# Editing a minibinder against peptide deformylase

The surface this binder covers on peptide deformylase is mostly loops, with some helix and a little strand. It mixes exposed hydrophobic side chains, charges of both signs and backbone groups open to hydrogen bonding. The binder is a 67-residue miniprotein with two main helices and a short C-terminal tail.

Target sequence: MMIRPIVKYPDPVLQQPAEPVTEFNEELRALVDDMFESMYEAKGIGLAAPQIGISKRLTVIDLSFKENPDEKIVLINPEIIHREGRQYEEEGCLSLPDIREKVVRAEKVTVRAQNLDGEWFEMDGEELLSRAFQHEIDHLDGVLFIFRISALKRDLVLRRIRKMQRAGEW

Starting binder: MNPFRHLSERQKEELADEALAINLALQALYERYREIMGGGRDPRIDEFFKEQIKFYRDLFLTISPRR

Co-folded model of the target and the binder:
């Protein structure tokens, strides 16, 4: 089990569609274990493989933060097949440290994905889980949450990031 | 409504980190408690642990959820 470094914007892997997972083997299981541990080390509740520099359609989520193994979620090749309602709450991202913005998301979603055995399943999410599903699946499509806020707010965020980069604080 | 919305990003990070640290310490204590007590556990103490762990997890998620 290995802690993987979190890549930060503007690393190109974060802005490219990730490749589908086609092999459901021991290497994939080891990668998932690494992703959970890397997520916990970074104090996150979700992590997408592009955030550790791996262009695969794979994400992990755990809203219980280790308390409940049954609440650990692995989504492989996920897609949202139903959206309902809306919510408007703050999001943060491990690949955009110190950036927080309110983002509109569906209040409820249904995700279709594969498990570690390659079997398809569906899962509903509401509220924070719905937001996490949409955030993580966006990562797999190469979409960061700052591209879902207004152009004005995004410009301000990008200027802030460049300033931090020049100061060596990013 | 998020009561922490006006804090700086550094203040949110600091407070969230402390909330998470408490949550993890409670999880470790509860795990050890379950190991020691086994099947002889008092349901009221189990409920107390679960409530405290949930409270600090929810606090962490309210202050600074990261994805």
């Amino acid at each position: 089990m290995m802690i993987r470094p979190i890549v930060k914007y503007p690393d190109p892997v974060l802005q490219q569609p990730a490749e589908p997972v086609t092999e459901f083997n021991e290497e994939l299981r080891a990668l998932v274990d690494d992703m959970f541990e890397s997520m916990y080390e970074a104090k996150g509740i979700g992590l997408a493989a592009p955030q550790i520099g791996i262009s695969k359609r794979l994400t992990v989520i755990d809203l219980s933060f280790k308390e409940n193994p049954d609440e650990k979620i692995v989504l492989i090749n996920p897609e949202i097949i139903h959206r309902e309602g809306r919510q408007y709450e703050e999001e943060g991202c491990l690949s955009l440290p110190d950036i927080r913005e309110k983002v509109v998301r569906a209040e409820k979603v249904t995700v279709r994905a594969q498990n570690l055995d390659g079997e398809w399943f569906e899962m509903d999410g509401e509220e924070l889980l719905s937001r996490a599903f949409q955030h993580e699946i966006d990562h797999l499509d190469g979409v960061l949450f700052i591209f879902r806020i207004s152009a004005l707010k995004r410009d301000l965020v990008l200027r802030r990031i460049r300033k931090m980069q020049r100061a060596g604080e990013w | 409504m998020n009561p922490f919305r006006h804090l700086s990003e550094r203040q949110k990070e600091e407070l969230a980190d402390e909330a998470l640290a408490i949550n993890l310490a409670l999880q470790a204590l509860y795990e050890r408690y379950r190991e020691i007590m086994g099947g002889g556990r008092d349901p009221r103490i189990d409920e107390f642990f679960k409530e405290q762990i949930k409270f600090y997890r929810d606090l962490f998620l309210t202050i600074s959820p990261r994805r």

Each round makes one edit to the template, meaning the best design so far. All structures and changes in binding described here come from computation, and none has been checked by measurement.

## Round 1: Arg57 to Ser

Changing Arg57 to Ser, in the binder's second helix, lowers predicted affinity. The arginine rests against the target's Ser64 and forms a salt bridge with its Glu67. The variant cannot be placed reliably, but a short, neutral serine would presumably give up that bridge. Arg57 stays.

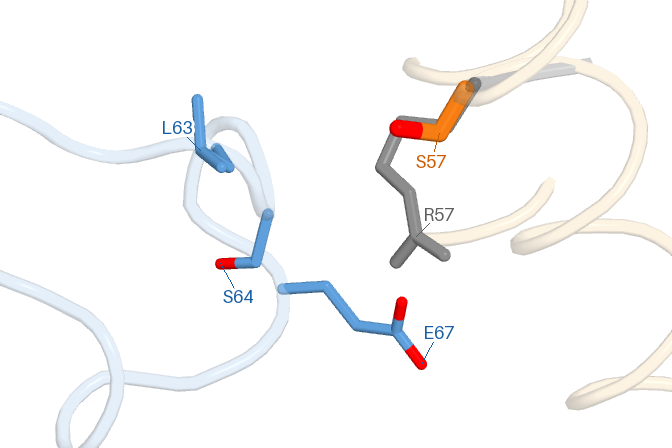
Arg57 to Ser, laid onto the template's pose, with the old side chain gray, the new one orange and target Leu63, Ser64 and Glu67 blue. Each close-up shows one of several predicted models, with close polar atoms joined by dashes; the description keeps to bonds found in a majority of the models.

## Round 2: Ser64 to Gln

In the binder's tail, Ser64 to Gln comes out behind in the prediction. The serine hydrogen-bonds to target Arg100. Glutamine can make such bonds too, but may be too long for this spot. With no dependable structure for the variant, that remains a guess.

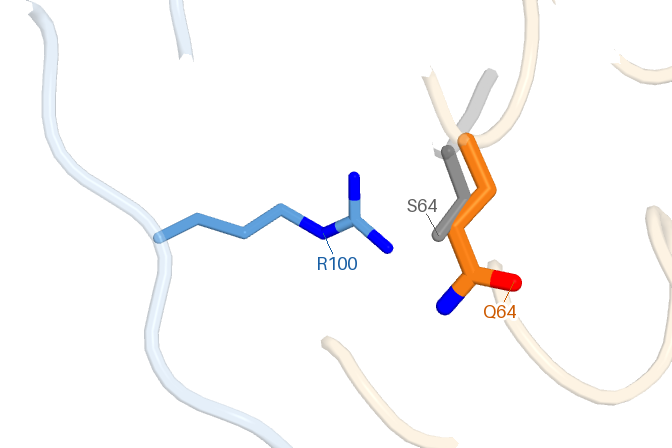
Binder Ser64 to Gln, beside target Arg100.

## Round 3: Arg67 to Ser

Arg67 to Ser, at the binder's last residue, raises predicted affinity. The arginine lies against target Ile45, Arg131, Ala132 and His135, which puts its positive charge near that of Arg131. Serine touches target Gly46 and His135, keeps the backbone hydrogen bonds to Gln51, Gly92 and Leu94, and adds a hydrogen bond to Glu136. Less repulsion and the new bond plausibly outweigh the contacts given up. This variant becomes the template.

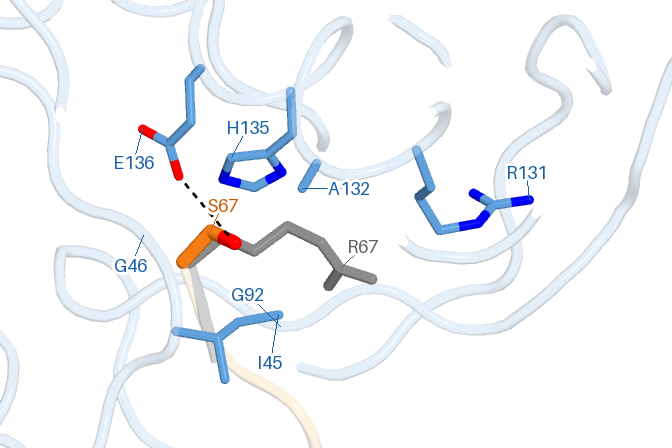
Arg67 to Ser, among target Ile45, Gly46, Arg131, His135 and Glu136.

## Round 4: Arg66 to Gln

One residue earlier in the tail, Arg66 to Gln is predicted to be harmless, with no clear gain. Glutamine keeps the backbone hydrogen bond with target Ile45 and still touches Leu94 and Arg100. It removes a positive charge near Arg100 but loses contact with Gly92, and these effects may cancel. The template keeps Arg66.

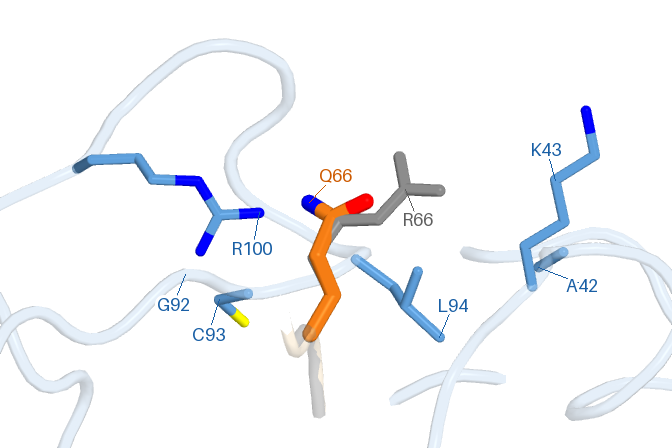
Arg66 to Gln, near target Gly92, Leu94 and Arg100.

## Round 5: Phe60 to Gln

Phe60 to Gln, in the second helix, is computed to be strongly unfavorable. The ring only grazes target Lys43, Ile45 and Phe65, and the variant has no trustworthy placement, so the contacts do not explain the size of the loss. Phenylalanine may help support the binder's own fold.

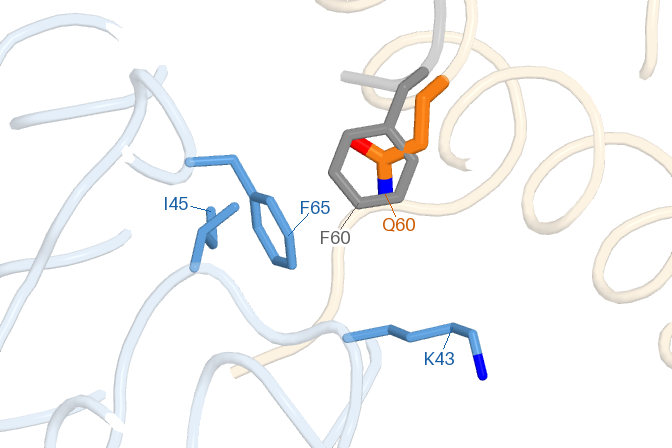
Phe60 to Gln, with target Lys43, Ile45 and Phe65.

## Round 6: Gln27 to Lys

The predicted effect of Gln27 to Lys, in the first helix, is negative. Glutamine sits against target Glu67. Lysine keeps that contact and hydrogen-bonds to the backbone of target Phe65, though no salt bridge appears. These contacts offer no clear reason for the decline.

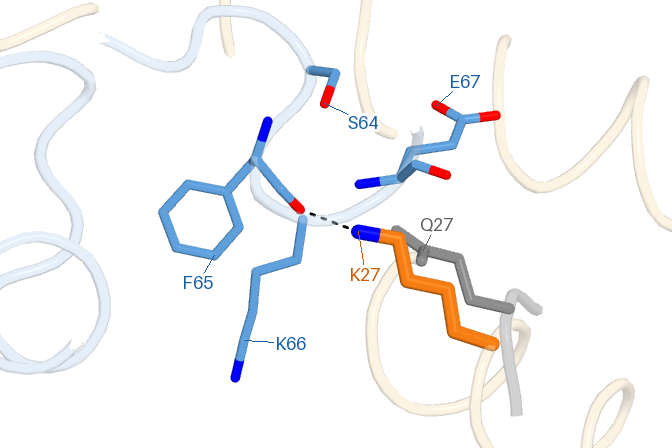
Gln27 to Lys, alongside target Ser64, Phe65, Lys66 and Glu67.

## Round 7: Gln27 to Glu

With Gln27 to Glu, predicted affinity is much lower. The variant's position on the target is uncertain, but glutamate is nearly the same shape as glutamine, which points to charge. A neutral neighbor of target Glu67 becomes an acid that would likely repel it.

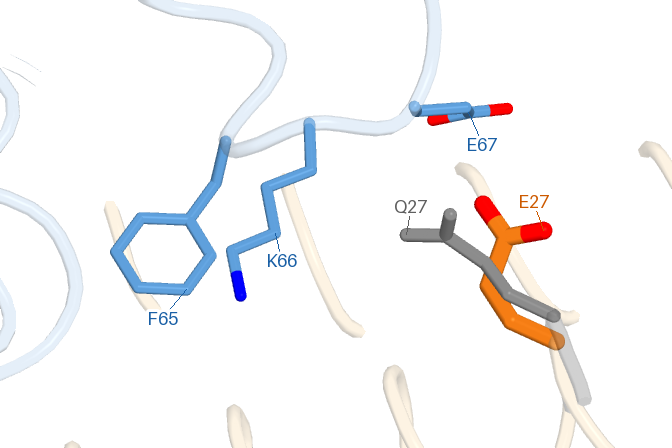
Gln27 to Glu, with target Phe65, Lys66 and Glu67.

## Round 8: Leu61 to Tyr

Leu61 to Tyr, in the second helix, falls far behind in the prediction. Leucine meets target Leu128. Tyrosine also reaches target Ile45 and Leu63 and hydrogen-bonds to the Leu63 backbone. Touching more does not guarantee a better fit, and the ring may crowd a space suited to leucine.

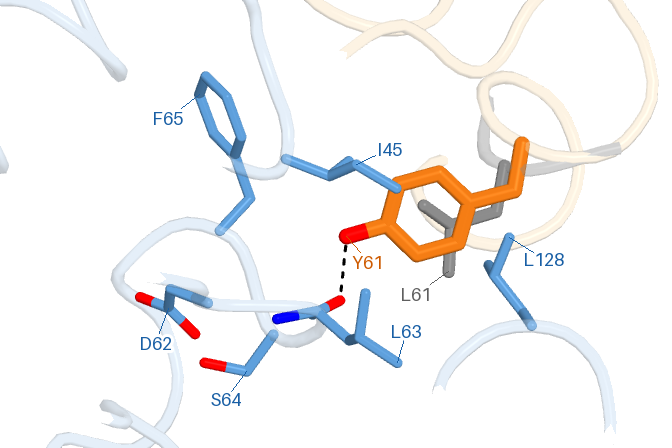
Leu61 to Tyr, among target Ile45, Leu63 and Leu128.

## Round 9: Arg66 to Trp

Back in the tail, Arg66 to Trp is predicted to be harmful. Tryptophan retains only the contact with target Gly92, losing Leu94, Arg100 and the backbone bond with Ile45. Next door, binder Ser67 loses its hold on target Gly46, Gln51 and Gly92. The bulky indole seems to push the tail out of position.

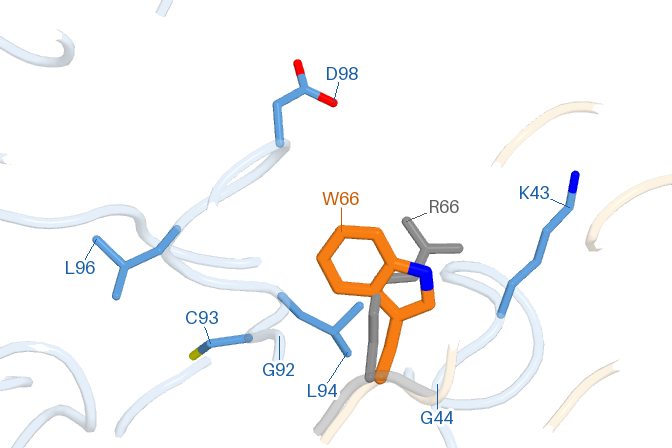
Arg66 to Trp, near target Gly44, Gly92, Cys93 and Leu94.

## Round 10: Gln27 to Asp

Gln27 to Asp has a large negative predicted effect. As with glutamate, no reliable complex emerges, and an acid replaces the amide beside target Glu67. Both acids fare worse than lysine, which fits charge repulsion, although neutral glutamine remains ahead of all three.

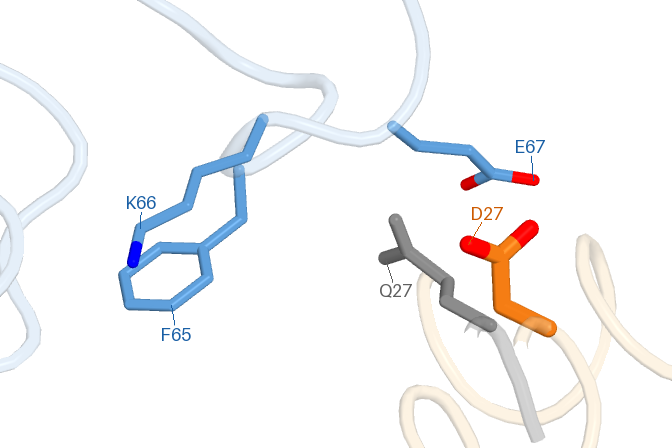
Gln27 to Asp, with target Phe65, Lys66 and Glu67.

## Round 11: Arg66 to Tyr

Arg66 to Tyr leaves predicted affinity about the same. Tyrosine preserves the backbone bond with target Ile45 and the contacts with Gly92, Leu94 and Arg100, and it hydrogen-bonds to Arg100. Perhaps offsetting this, binder Ser67 lets go of target Gly46 and Gln51. The tolerated residues at position 66 all keep the Ile45 bond, suggesting that backbone placement matters most here. Arg66 is carried forward.

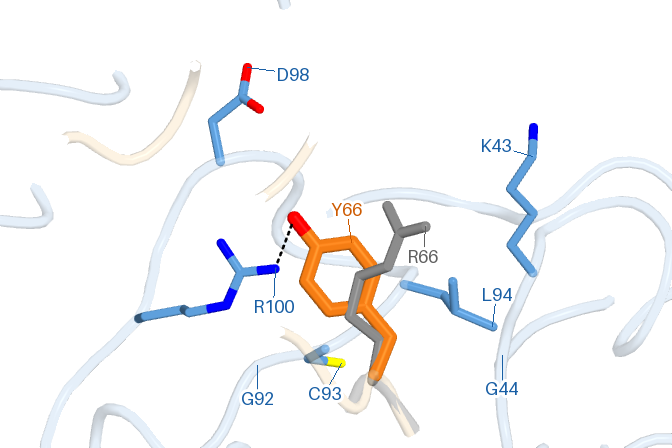
Arg66 to Tyr, near target Gly92, Leu94 and Arg100.

## Round 12: Leu20 to Met

In the first helix, Leu20 to Met is computed to be unfavorable. Both side chains nestle against target Lys43 and Phe65, and binder Arg66 even gains a hydrogen bond to the backbone of target Ala42. The contacts leave the loss unexplained, though flexible methionine may cost more to hold in place.

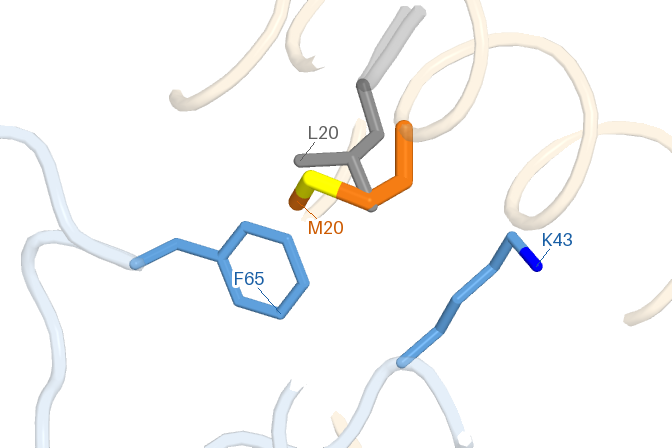
Leu20 to Met, beside target Lys43 and Phe65.

## Round 13: Leu20 to Asp

Leu20 to Asp sharply lowers predicted affinity, and the variant finds no convincing position on the target. Leucine offers a nonpolar surface to target Phe65 and Lys43. Aspartate would probably cover that patch poorly and be costly to shield from water, even with a lysine nearby.

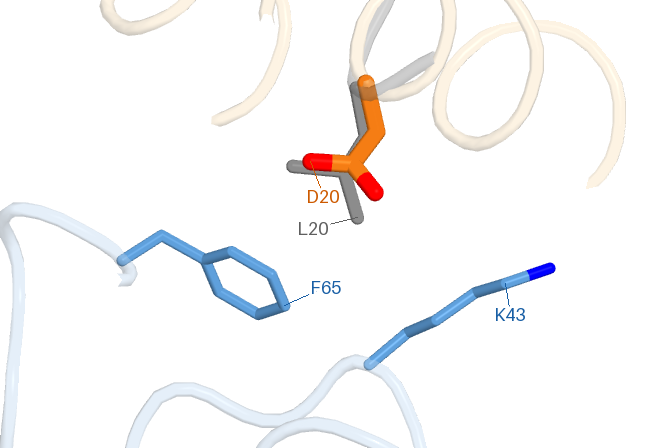
Leu20 to Asp, laid onto the template's pose, with target Lys43 and Phe65.

## Round 14: Glu9 to Asn

Glu9 to Asn, early in the first helix, comes out ahead in the prediction. Glutamate forms a salt bridge with target Arg100. Asparagine still touches Arg100 but trades the bridge for a hydrogen bond to the backbone of target Asp98. Elsewhere, binder Phe60 and Ser67 settle against target Ile45, while Ser67 no longer leans on His135. The new bond, or less negative charge near Asp98, may account for the gain. Asn9 joins Ser67 in the template.

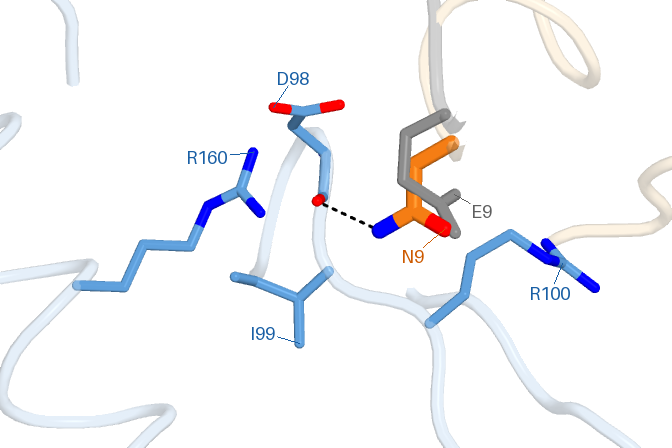
Glu9 to Asn, with target Asp98, Ile99, Arg100 and Arg160.

## Round 15: Leu61 to Met

Predicted affinity drops with Leu61 to Met. Methionine keeps leucine's contact with target Leu128 and extends to Ile45 and Leu63, while binder Phe60 and Ser67 lose touch with Ile45. As with tyrosine, a longer reach may disturb the surrounding fit.

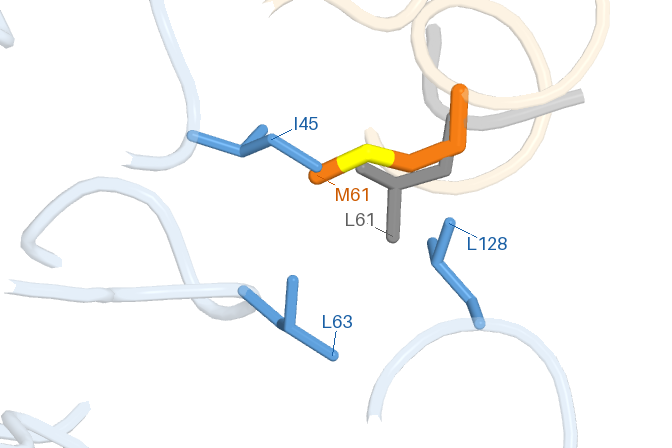
Leu61 to Met, among target Ile45, Leu63 and Leu128.

## Round 16: Glu13 to Arg

Glu13 to Arg, in the first helix, is predicted to be helpful. Glutamate holds a negative charge close to target Asp98, whereas arginine lies against Asp98 and forms a salt bridge with it. Turning repulsion into attraction is the likely benefit. Arg13 enters the template.

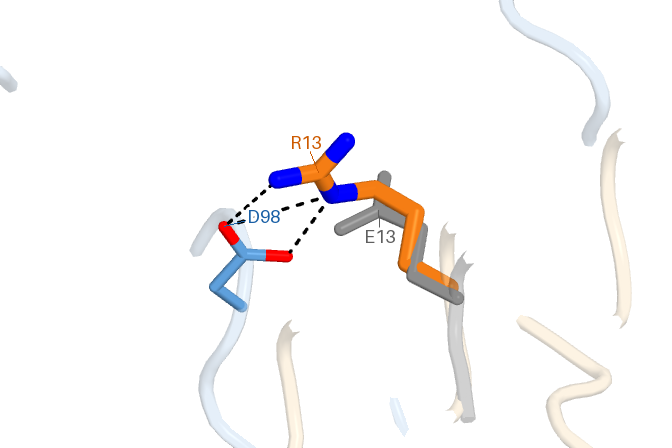
Glu13 to Arg, beside target Asp98.

## Round 17: Arg57 to Glu

Arg57 to Glu is computed to be highly unfavorable. The variant's placement is unreliable, but the edit removes the salt-bridge partner of target Glu67 and puts a like charge there. That would fit a heavier penalty than serine incurred on the starting design.

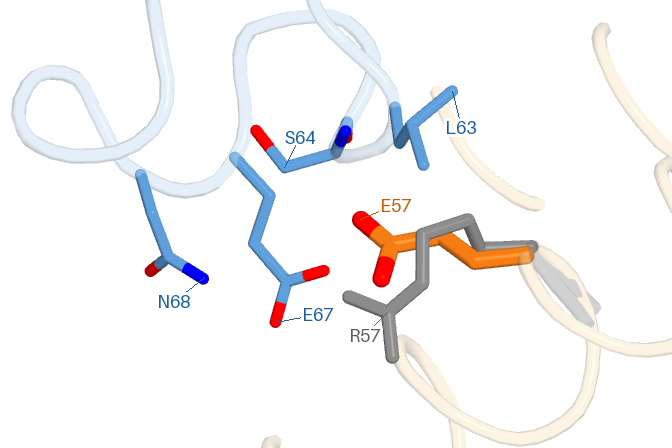
Arg57 to Glu, laid onto the template's pose, with target Leu63, Ser64, Glu67 and Asn68.

## Round 18: Asp17 to Trp

Asp17 to Trp, in the first helix, lands far behind in the prediction. Aspartate rests against target Lys43, where its charge may help even without a salt bridge. Tryptophan removes that charge and adds bulk. Without a credible model of the complex, the two effects cannot be separated. Asp17 stays.

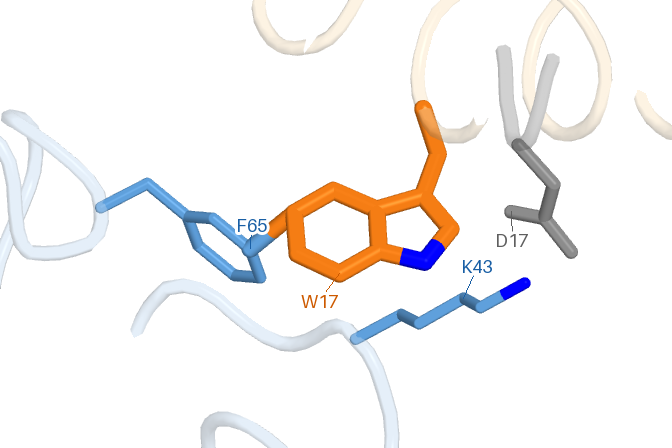
Asp17 to Trp, with target Lys43 and Phe65.

## The final design: Glu9 to Asn, Glu13 to Arg and Arg67 to Ser

The best design is the template from round 16, which carries these three edits. Its predicted affinity is much higher than that of the starting binder, and its interface is modelled with confidence.

Final binder: MNPFRHLSNRQKRELADEALAINLALQALYERYREIMGGGRDPRIDEFFKEQIKFYRDLFLTISPRS

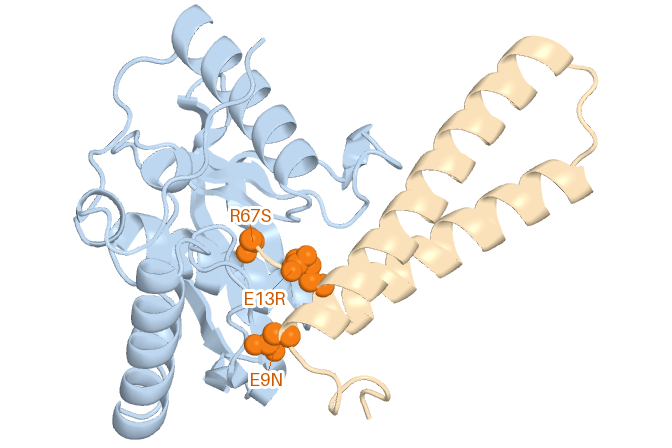
The whole final complex, with the target pale blue, the binder pale orange and the edited side chains Asn9, Arg13 and Ser67 as orange spheres.

## What this target wants from a binder

Along the first helix, the predictions favor a neutral amide at position 9 and a positive side chain at 13, both facing target Asp98. Binder Lys12 pairs with target Glu90 and Leu24 touches target Phe65, though neither is varied here. Around target Lys43 and Phe65, the preference is for a small acid at 17 and leucine at 20. Target Glu67 is best matched by neutral glutamine at 27 and arginine at 57.

Further along the second helix, the predictions favor phenylalanine at 60 and leucine at 61, against target Ile45 and Leu128. In the tail, they favor small, polar serines at 64 and 67, which hydrogen-bond to target Arg100 and Glu136. Position 66 accepts arginine, glutamine or tyrosine, all of which preserve the tail's backbone bonds to target Ile45, Gly92 and Leu94.

The largest predicted penalties come from acids at 20, 27 or 57, large aromatics at 17 or 61, and glutamine at 60. Methionine at 20 or 61 and tryptophan at 66 cost less, but the predictions argue against them too.